Engineer: What surface of the target does the binder cover?

Analyst: Two mostly helical stretches of an acetyltransferase (GNAT) domain-containing protein from Pseudomonadota, where exposed hydrophobic side chains sit among polar and charged ones. The binder is a nanobody. Structures and outcomes here are computed, not measured, with binding judged by scoring predicted complexes.

Engineer: Both chains are numbered sequentially, without an antibody scheme.

Target: MPDLHIVSMADAPRVAEAVAALLQELDPTGHRTATTLFPVVTETLSLQSVTGILATDEKGTAGLVMLNDCAAIYAGGRFGEITELWIRPDLRSQGLASRMLHKVREIGATRGWHRIEVGAPNRATWARTLAFYQREGFAEVGPRLRCLL

Starting nanobody: QVQLVESGGGPVEAGGSLRLSCAASGRTSSIYVMAWFRQAPGKEREFLSVLDLSSGETSIADSVKGRFTMSRDPAKITVYLQMNGLKPEDTAVYYCAAVSLPRSYYSGLRRSEIDWGQGTQVTVSS

Folding the sequences together gives this model.
Amino acid sequence: MPDLHIVSMADAPRVAEAVAALLQELDPTGHRTATTLFPVVTETLSLQSVTGILATDEKGTAGLVMLNDCAAIYAGGRFGEITELWIRPDLRSQGLASRMLHKVREIGATRGWHRIEVGAPNRATWARTLAFYQREGFAEVGPRLRCLL
Amino acid sequence: QVQLVESGGGPVEAGGSLRLSCAASGRTSSIYVMAWFRQAPGKEREFLSVLDLSSGETSIADSVKGRFTMSRDPAKITVYLQMNGLKPEDTAVYYCAAVSLPRSYYSGLRRSEIDWGQGTQVTVSS
């Protein structure tokens, strides 16, 4: 059973590897690797608003959840946002994602979050991911739009 | 800009030890992470260790845990990689990396930068 811990800067390489794996699944034509992601991972982990949870087992990194501590008036004040969720393929459908979400809810309760939000993944994996979140009590609230700067 | 100079590589017999060092110069006050990587012929660059300069916390890749140790000189921005029990599969170019805060918000630069050293060759003979 994978152990869960709060990410520190020393975990940056494991975070970079997990995010690289996630992004490769979401966009196989991409060229993002753990090495190319390392600087943005270290920068992101240095932000006080960012929290990560790693799951580890005897084979290494088993899962990752990255979180933003956010505030919005429409959300009742403080809330949490999941920005990455990744489970190592051999461990999927075995309850690890649910265990990690339980940890997220515990963090949110301690921090006074009124809700947790997550953005939609790309269409290639959305149906499976959406079904998981719906079982965990998430509901669709609308589309997310991006404008590059 | 940060410049990194690795040293301490070279030929070594299997089972031997080497200590690599990486000296940083230039805009060193903005460095907040230093790391060691390696690249064997025909392979992608592989993470070995990371040091958070503010906390002093380190981590080591599972593939070399128990054999390699990262440390720093407390008086300057110099980091070390102690490599013990070297094996032929450790043959690679070893790279130091530094991650720095952006130069200035007023200049429009808003992201951390990574700088790499030139690399130092480690060759482990059987």

Each variant mutates the best design so far and is compared with it. What does p.Tyr32Phe/p.Asp52Glu/p.Arg110Glu do?

Analyst: It is far inferior by the score, with no reliable pose. In the starting design, CDR1's Tyr32 packs on the target's Met9 and Thr42 and hydrogen-bonds to Thr42 and the Glu43 backbone. Asp52, in CDR2, also meets Met9, while CDR3's Arg110 grazes Glu43. No single mutation can be blamed.

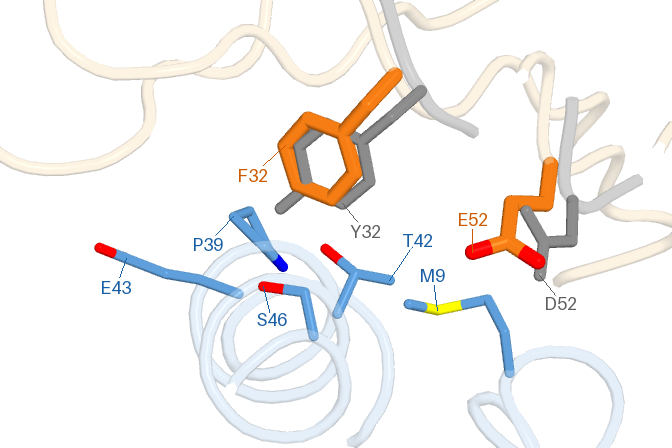
p.Tyr32Phe/p.Asp52Glu near the target's Met9, Thr42 and Glu43, with old side chains gray, new ones orange and target residues blue. In every panel, a dashed line is a polar contact in that particular model; the description keeps to bonds found in a majority of the models.

Engineer: And p.Tyr32Trp/p.Thr58Ser/p.Ser112Tyr?

Analyst: Also far inferior, and its placement is uncertain. Larger rings replace Tyr32 and CDR3's Ser112, which contacts the target's Glu43, so crowding is possible. Thr58 only skims the target's Ala10.

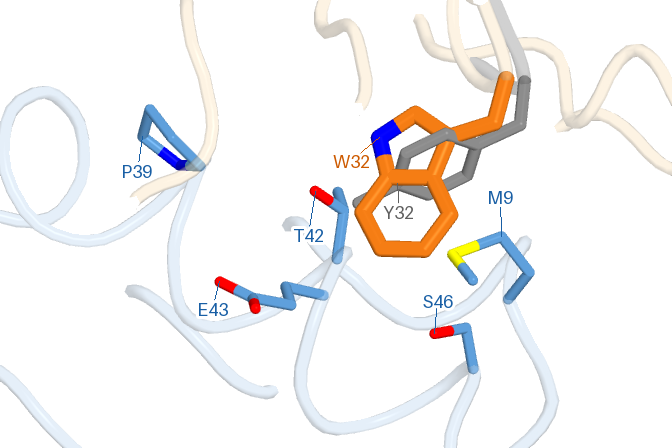
p.Tyr32Trp beside the target's Met9, Thr42 and Glu43.

Engineer: What about p.Tyr32Ser alone?

Analyst: This is far superior by the score and is carried forward. Serine gives up tyrosine's hydrogen bonds and only brushes the target's Met9 and Thr42. But CDR3's Val99 gains packing on the target's Pro39 and Thr42, and Leu101 on Thr42. Removing the ring may let CDR3 settle against that helix.

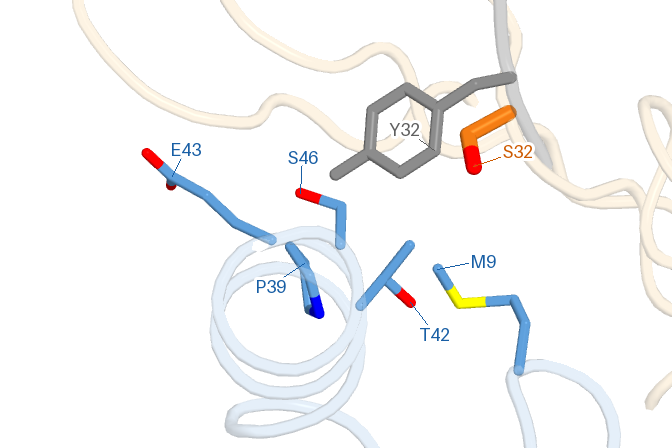
p.Tyr32Ser with the target's Met9, Pro39 and Thr42.

Engineer: How does p.Glu57Ser in CDR2 fare?

Analyst: By the score, it is inferior. Glutamate hydrogen-bonds to the target's Ser8 and packs on Ala10. Serine, apparently too short, keeps just a faint touch on Ala10.

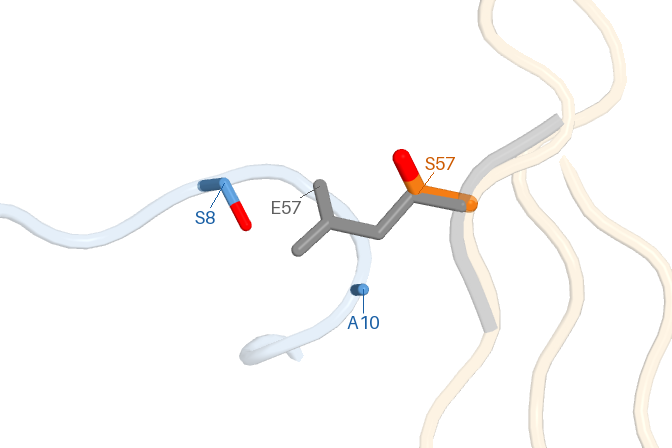
p.Glu57Ser near the target's Ser8 and Ala10.

Engineer: And p.Leu101Ser in CDR3?

Analyst: Far inferior. Leucine lies against the target's Thr42 and Glu43, whereas serine makes no lasting contact. Val99 also loses Thr42, and Ser112 its hydrogen bond to the target's Pro39 backbone, suggesting that leucine steadies the loop.

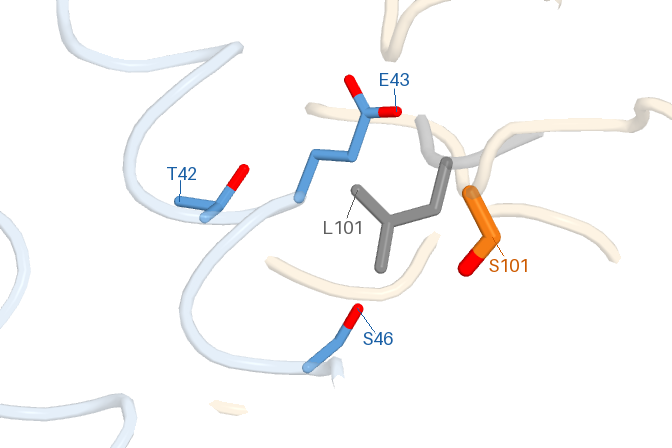
p.Leu101Ser by the target's Thr42 and Glu43.

Engineer: What comes of p.Ser59Asn/p.Leu101Phe/p.Arg111Asn?

Analyst: The score makes it far inferior, and no trustworthy pose emerges. Ser59, in CDR2, hydrogen-bonds to the target's Ala10 backbone, and Arg111 grazes Glu43. Phenylalanine might fit leucine's space poorly, but it is not isolated.

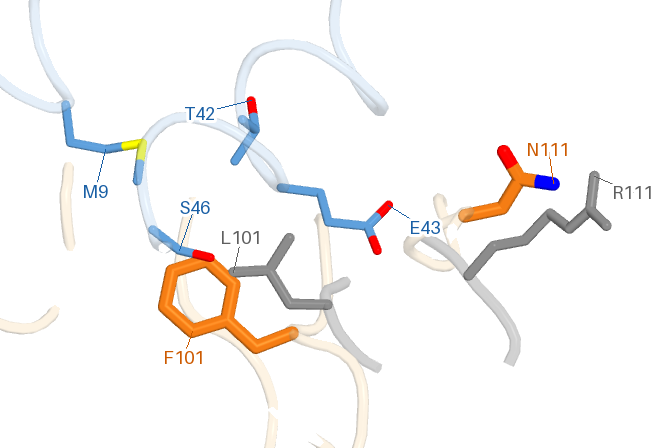
p.Leu101Phe/p.Arg111Asn near the target's Thr42 and Glu43.

Engineer: And p.Ser32Gly/p.Arg111Lys/p.Ser112Gly?

Analyst: That variant is inferior. Gly32 drifts out of steady contact, and Lys111 skims the target's Glu43 as arginine does. Gly112 keeps a backbone hydrogen bond to Glu43 but loses serine's other bonds and its packing on Pro39 and Glu43, a plausible cost.

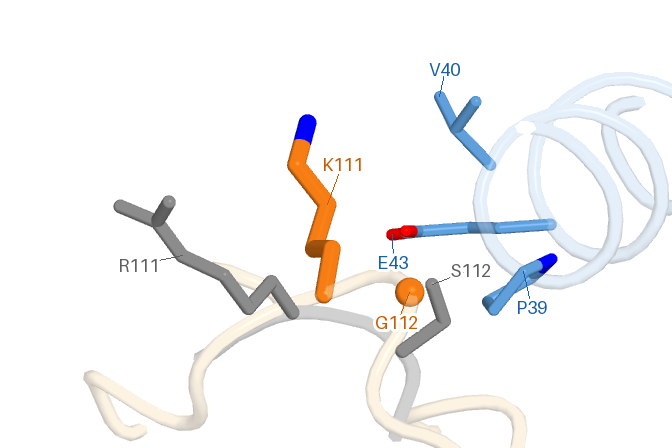
p.Arg111Lys/p.Ser112Gly with the target's Pro39 and Glu43.

Engineer: Where does p.Ser59Asn/p.Tyr106Ser/p.Ser112Val land?

Analyst: It is superior by the score, and all three mutations stay. Asn59 keeps serine's contacts with the target's Ala10 and adds a hydrogen bond to Asp11. Val112 gives up hydrogen bonds but still packs on the target's Pro39 and Glu43, so packing may suffice there. Position 106 has no steady contact either way. The credit cannot be divided.

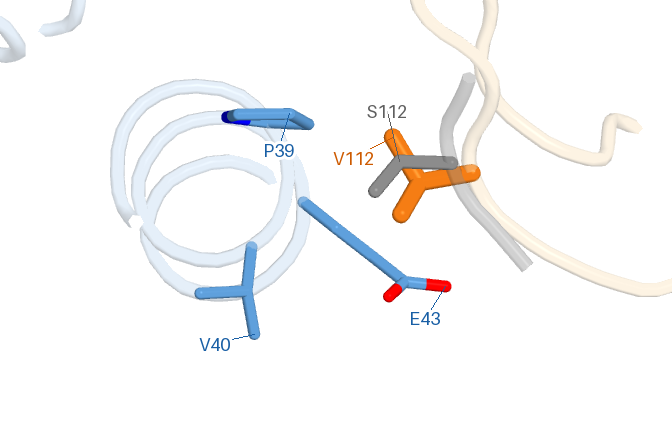
p.Ser112Val beside the target's Pro39 and Glu43.

Engineer: What of p.Ser32Asp/p.Thr58Tyr/p.Asn59Lys?

Analyst: It proves far inferior. Lys59 forms a salt bridge with the target's Asp11 but loses asparagine's hydrogen bond to the Ala10 backbone. Asp32 makes no steady contact, and Tyr58 still only grazes Ala10. A new salt bridge does not guarantee better predicted binding.

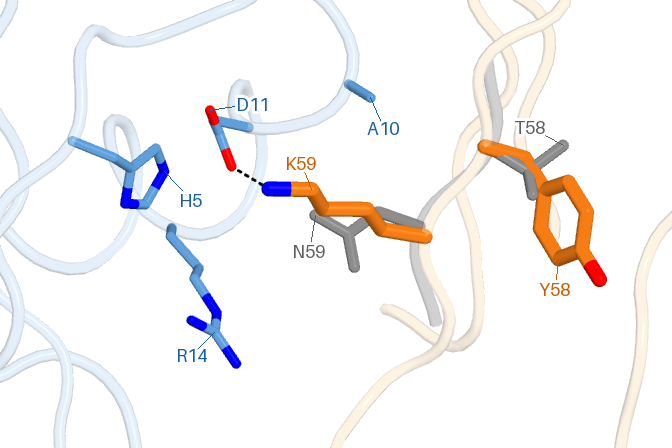
p.Thr58Tyr/p.Asn59Lys near the target's Ala10, Asp11 and Arg14.

Engineer: And p.Val50Leu in CDR2?

Analyst: Inferior by the score. Valine rests on the target's Ala10 and Pro13, while leucine keeps Pro13 and trades Ala10 for Phe38. The shorter side chain seems to fit better.

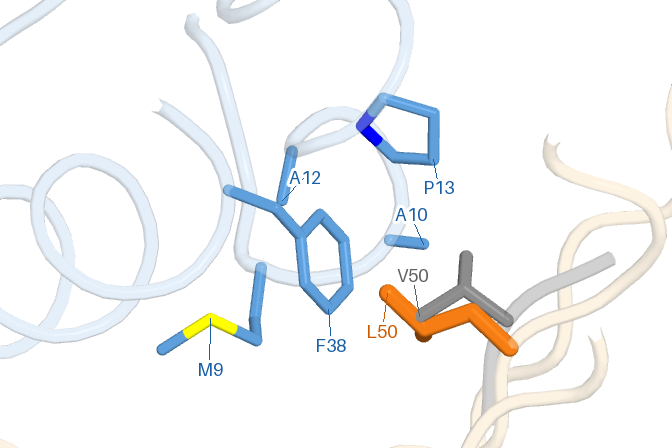
p.Val50Leu among the target's Ala10, Pro13 and Phe38.

Engineer: What does p.Gly56Asp do in the same loop?

Analyst: The score is essentially unchanged, so glycine stays. Neither residue keeps contact with the target, which probably leaves the added charge in solvent.

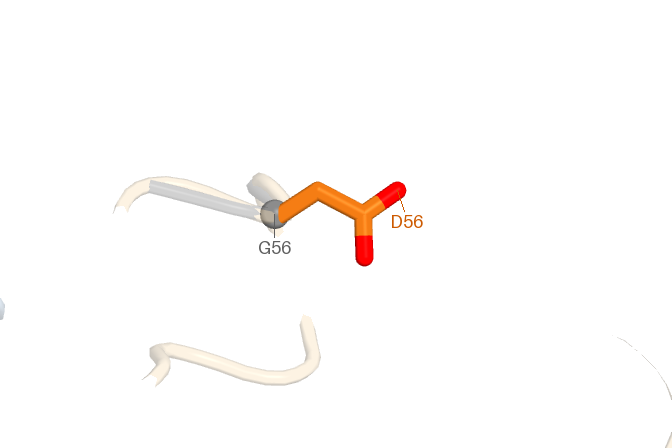
p.Gly56Asp, with no target residue near enough to draw.

Engineer: How about p.Ser32Arg/p.Pro102Leu/p.Tyr105Ile?

Analyst: This one is superior and becomes the best design so far. Arg32 packs on the target's Met9 and Thr42, which serine only brushes, perhaps because its flexible chain fits where a ring is awkward. Leu102 loses proline's faint touch on the target's Glu43, position 105 stays out of steady contact, and Leu101 stops packing on Thr42. Arginine's contribution is plausible but not isolated.

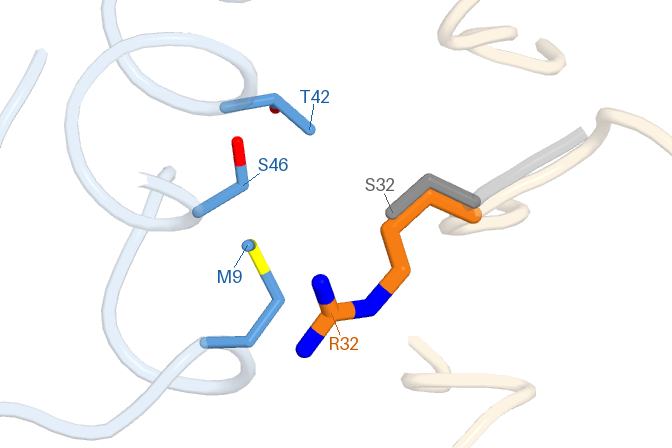
p.Ser32Arg with the target's Met9 and Thr42.

Engineer: And p.Ala35Gln/p.Asp52Trp/p.Glu57Gln?

Analyst: By the score it is far inferior, with no dependable pose. CDR1's Ala35 sits against the target's Phe38, and Asp52 against Met9, so larger replacements may not fit. The effect of removing Glu57's charge beside the target's Ser8 is unresolved.

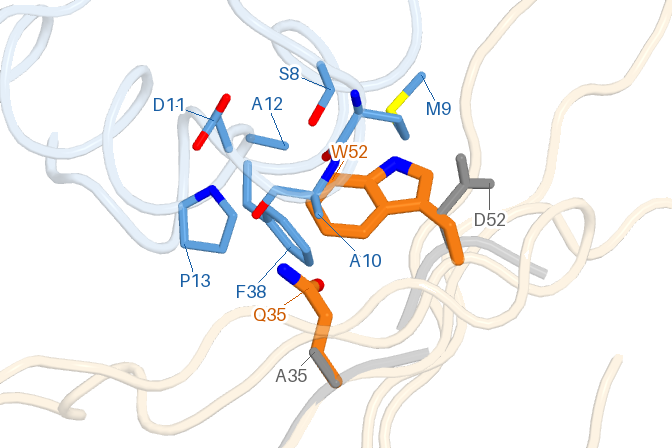
p.Ala35Gln/p.Asp52Trp laid onto the earlier design's pose, near the target's Met9 and Phe38.

Engineer: What happens with p.Arg32Trp?

Analyst: It comes out far inferior. Tryptophan leaves the target's Met9 and Thr42 for Ser46. Val99 loses the target's Pro39 and Thr42, and Asn59 its bond to Asp11. As with tyrosine, a ring here appears to keep CDR3 from settling.

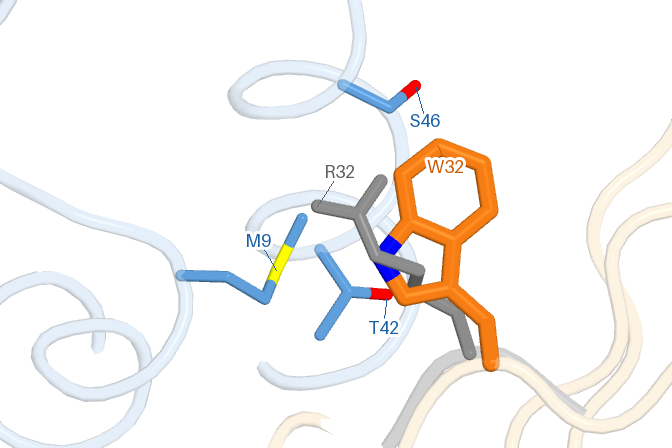
p.Arg32Trp near the target's Met9, Thr42 and Ser46.

Engineer: And p.Arg32Phe/p.Leu101Arg/p.Val112Ser?

Analyst: Far inferior by the score. Phe32 keeps the target's Thr42 but not Met9. Arg101 swaps packing on the target's Glu43 for a hydrogen bond to Ser46, and Ser112 regains bonds to Glu43 without packing on Pro39. Val99 loses Thr42, and Asn59 its Asp11 bond. The new polar contacts apparently do not cover these losses.

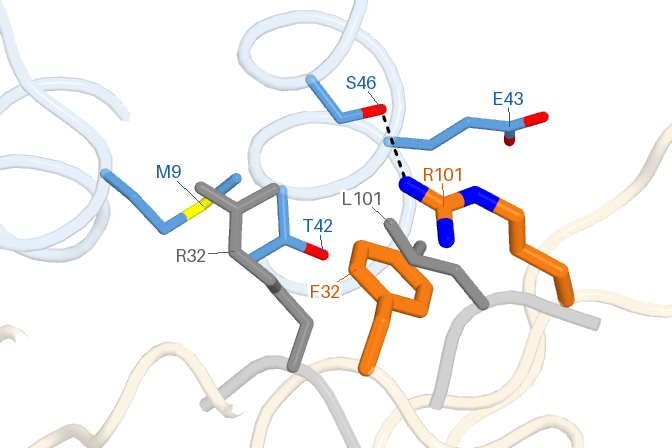
p.Arg32Phe/p.Leu101Arg by the target's Met9, Thr42, Glu43 and Ser46.

Engineer: How does p.Arg32Ile/p.Glu57Asp/p.Ile114Tyr compare?

Analyst: The variant is far inferior. Ile32 merely skims the target's Met9, and the shorter Asp57 misses Ser8, as serine does. Tyr114 packs on the target's Pro39 like isoleucine, but Val33 loses Thr42, Val99 loses Pro39 and Leu101 loses Glu43, suggesting a generally looser fit.

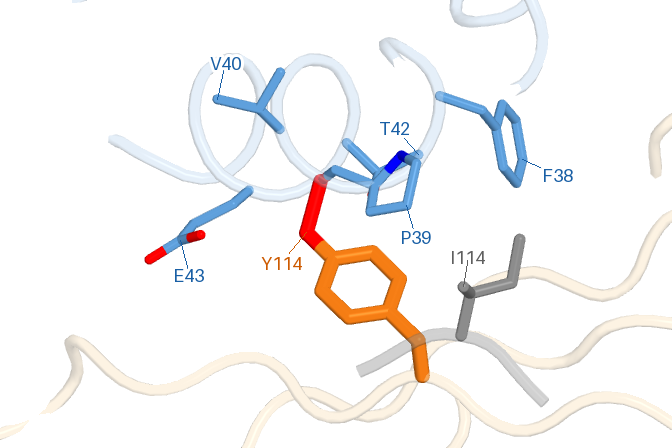
p.Ile114Tyr near the target's Phe38 and Pro39.

Engineer: And p.Val33Tyr in CDR1?

Analyst: Alone, it is far inferior by the score and leaves the pose uncertain. Valine nestles among the target's Met9, Phe38 and Thr42, where a ring probably has no room.

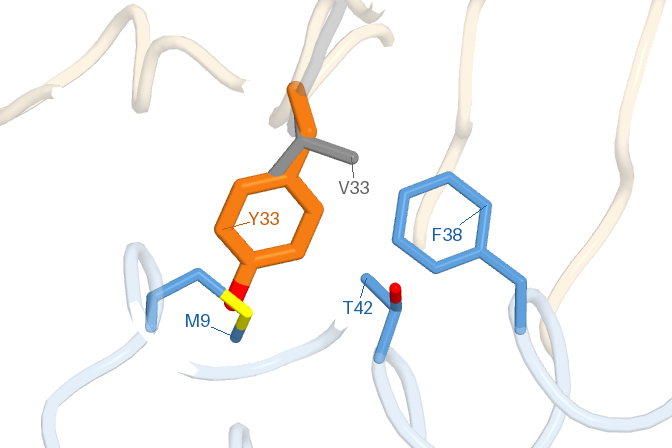
p.Val33Tyr laid onto the earlier design's pose, with the target's Met9, Phe38 and Thr42.

Engineer: What about p.Val33Phe/p.Val50Ile/p.Val99Ile?

Analyst: Far inferior too, without a reliable placement. All three valines pack on the target, Val99 against Phe38, Pro39 and Thr42. Enlarging them together may overfill the interface, though their separate effects are unknown.

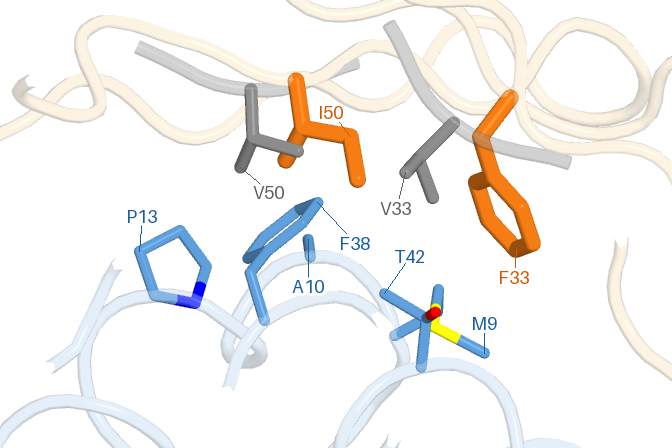
p.Val33Phe/p.Val50Ile among the target's Met9, Pro13 and Phe38.

Engineer: Which design is best overall?

Analyst: The one carrying p.Tyr32Arg/p.Ser59Asn/p.Pro102Leu/p.Tyr105Ile/p.Tyr106Ser/p.Ser112Val. It is far superior to the start by the score, with a confidently predicted interface.

Final nanobody: QVQLVESGGGPVEAGGSLRLSCAASGRTSSIRVMAWFRQAPGKEREFLSVLDLSSGETNIADSVKGRFTMSRDPAKITVYLQMNGLKPEDTAVYYCAAVSLLRSISSGLRRVEIDWGQGTQVTVSS

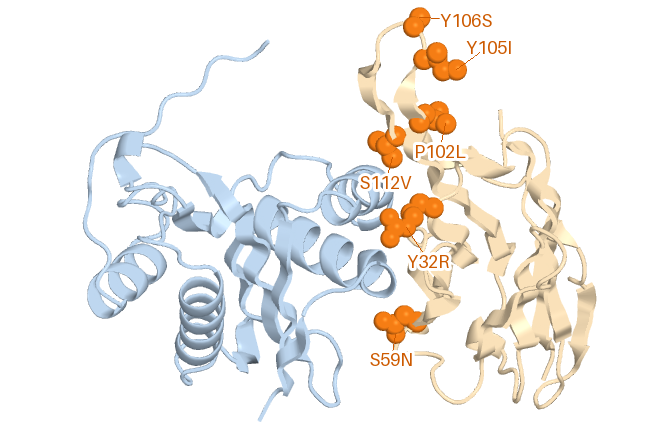
The final complex, target pale blue and binder pale orange, with side chains that differ from the start as orange spheres.

Engineer: So what does this target want from a binder?

Analyst: The predictions favor compact hydrophobic side chains over the target's Met9, Pro13, Phe38, Pro39 and Thr42, supplied by the binder's Val33, Ala35, Val50, Val99 and Ile114. Leu101 and Val112 pack against the target's Glu43. Framework Phe37, Phe47 and Trp116 cover the target's Phe38, Pro13 and Thr35 respectively, though no variant tests them.

At the polar edge, the predictions favor Glu57 reaching the target's Ser8 and Asn59 bonding to Asp11 and the Ala10 backbone. The binder's Asp62, also untested, pairs with the target's Arg14. Position 32 does well with serine or, alongside other mutations, arginine.

They disfavor rings at positions 32 and 33, enlarging Val50, shortening Glu57 and making Leu101 polar. Above all, they favor keeping the packing around the target's Pro39 and Thr42 snug, even at the cost of a hydrogen bond.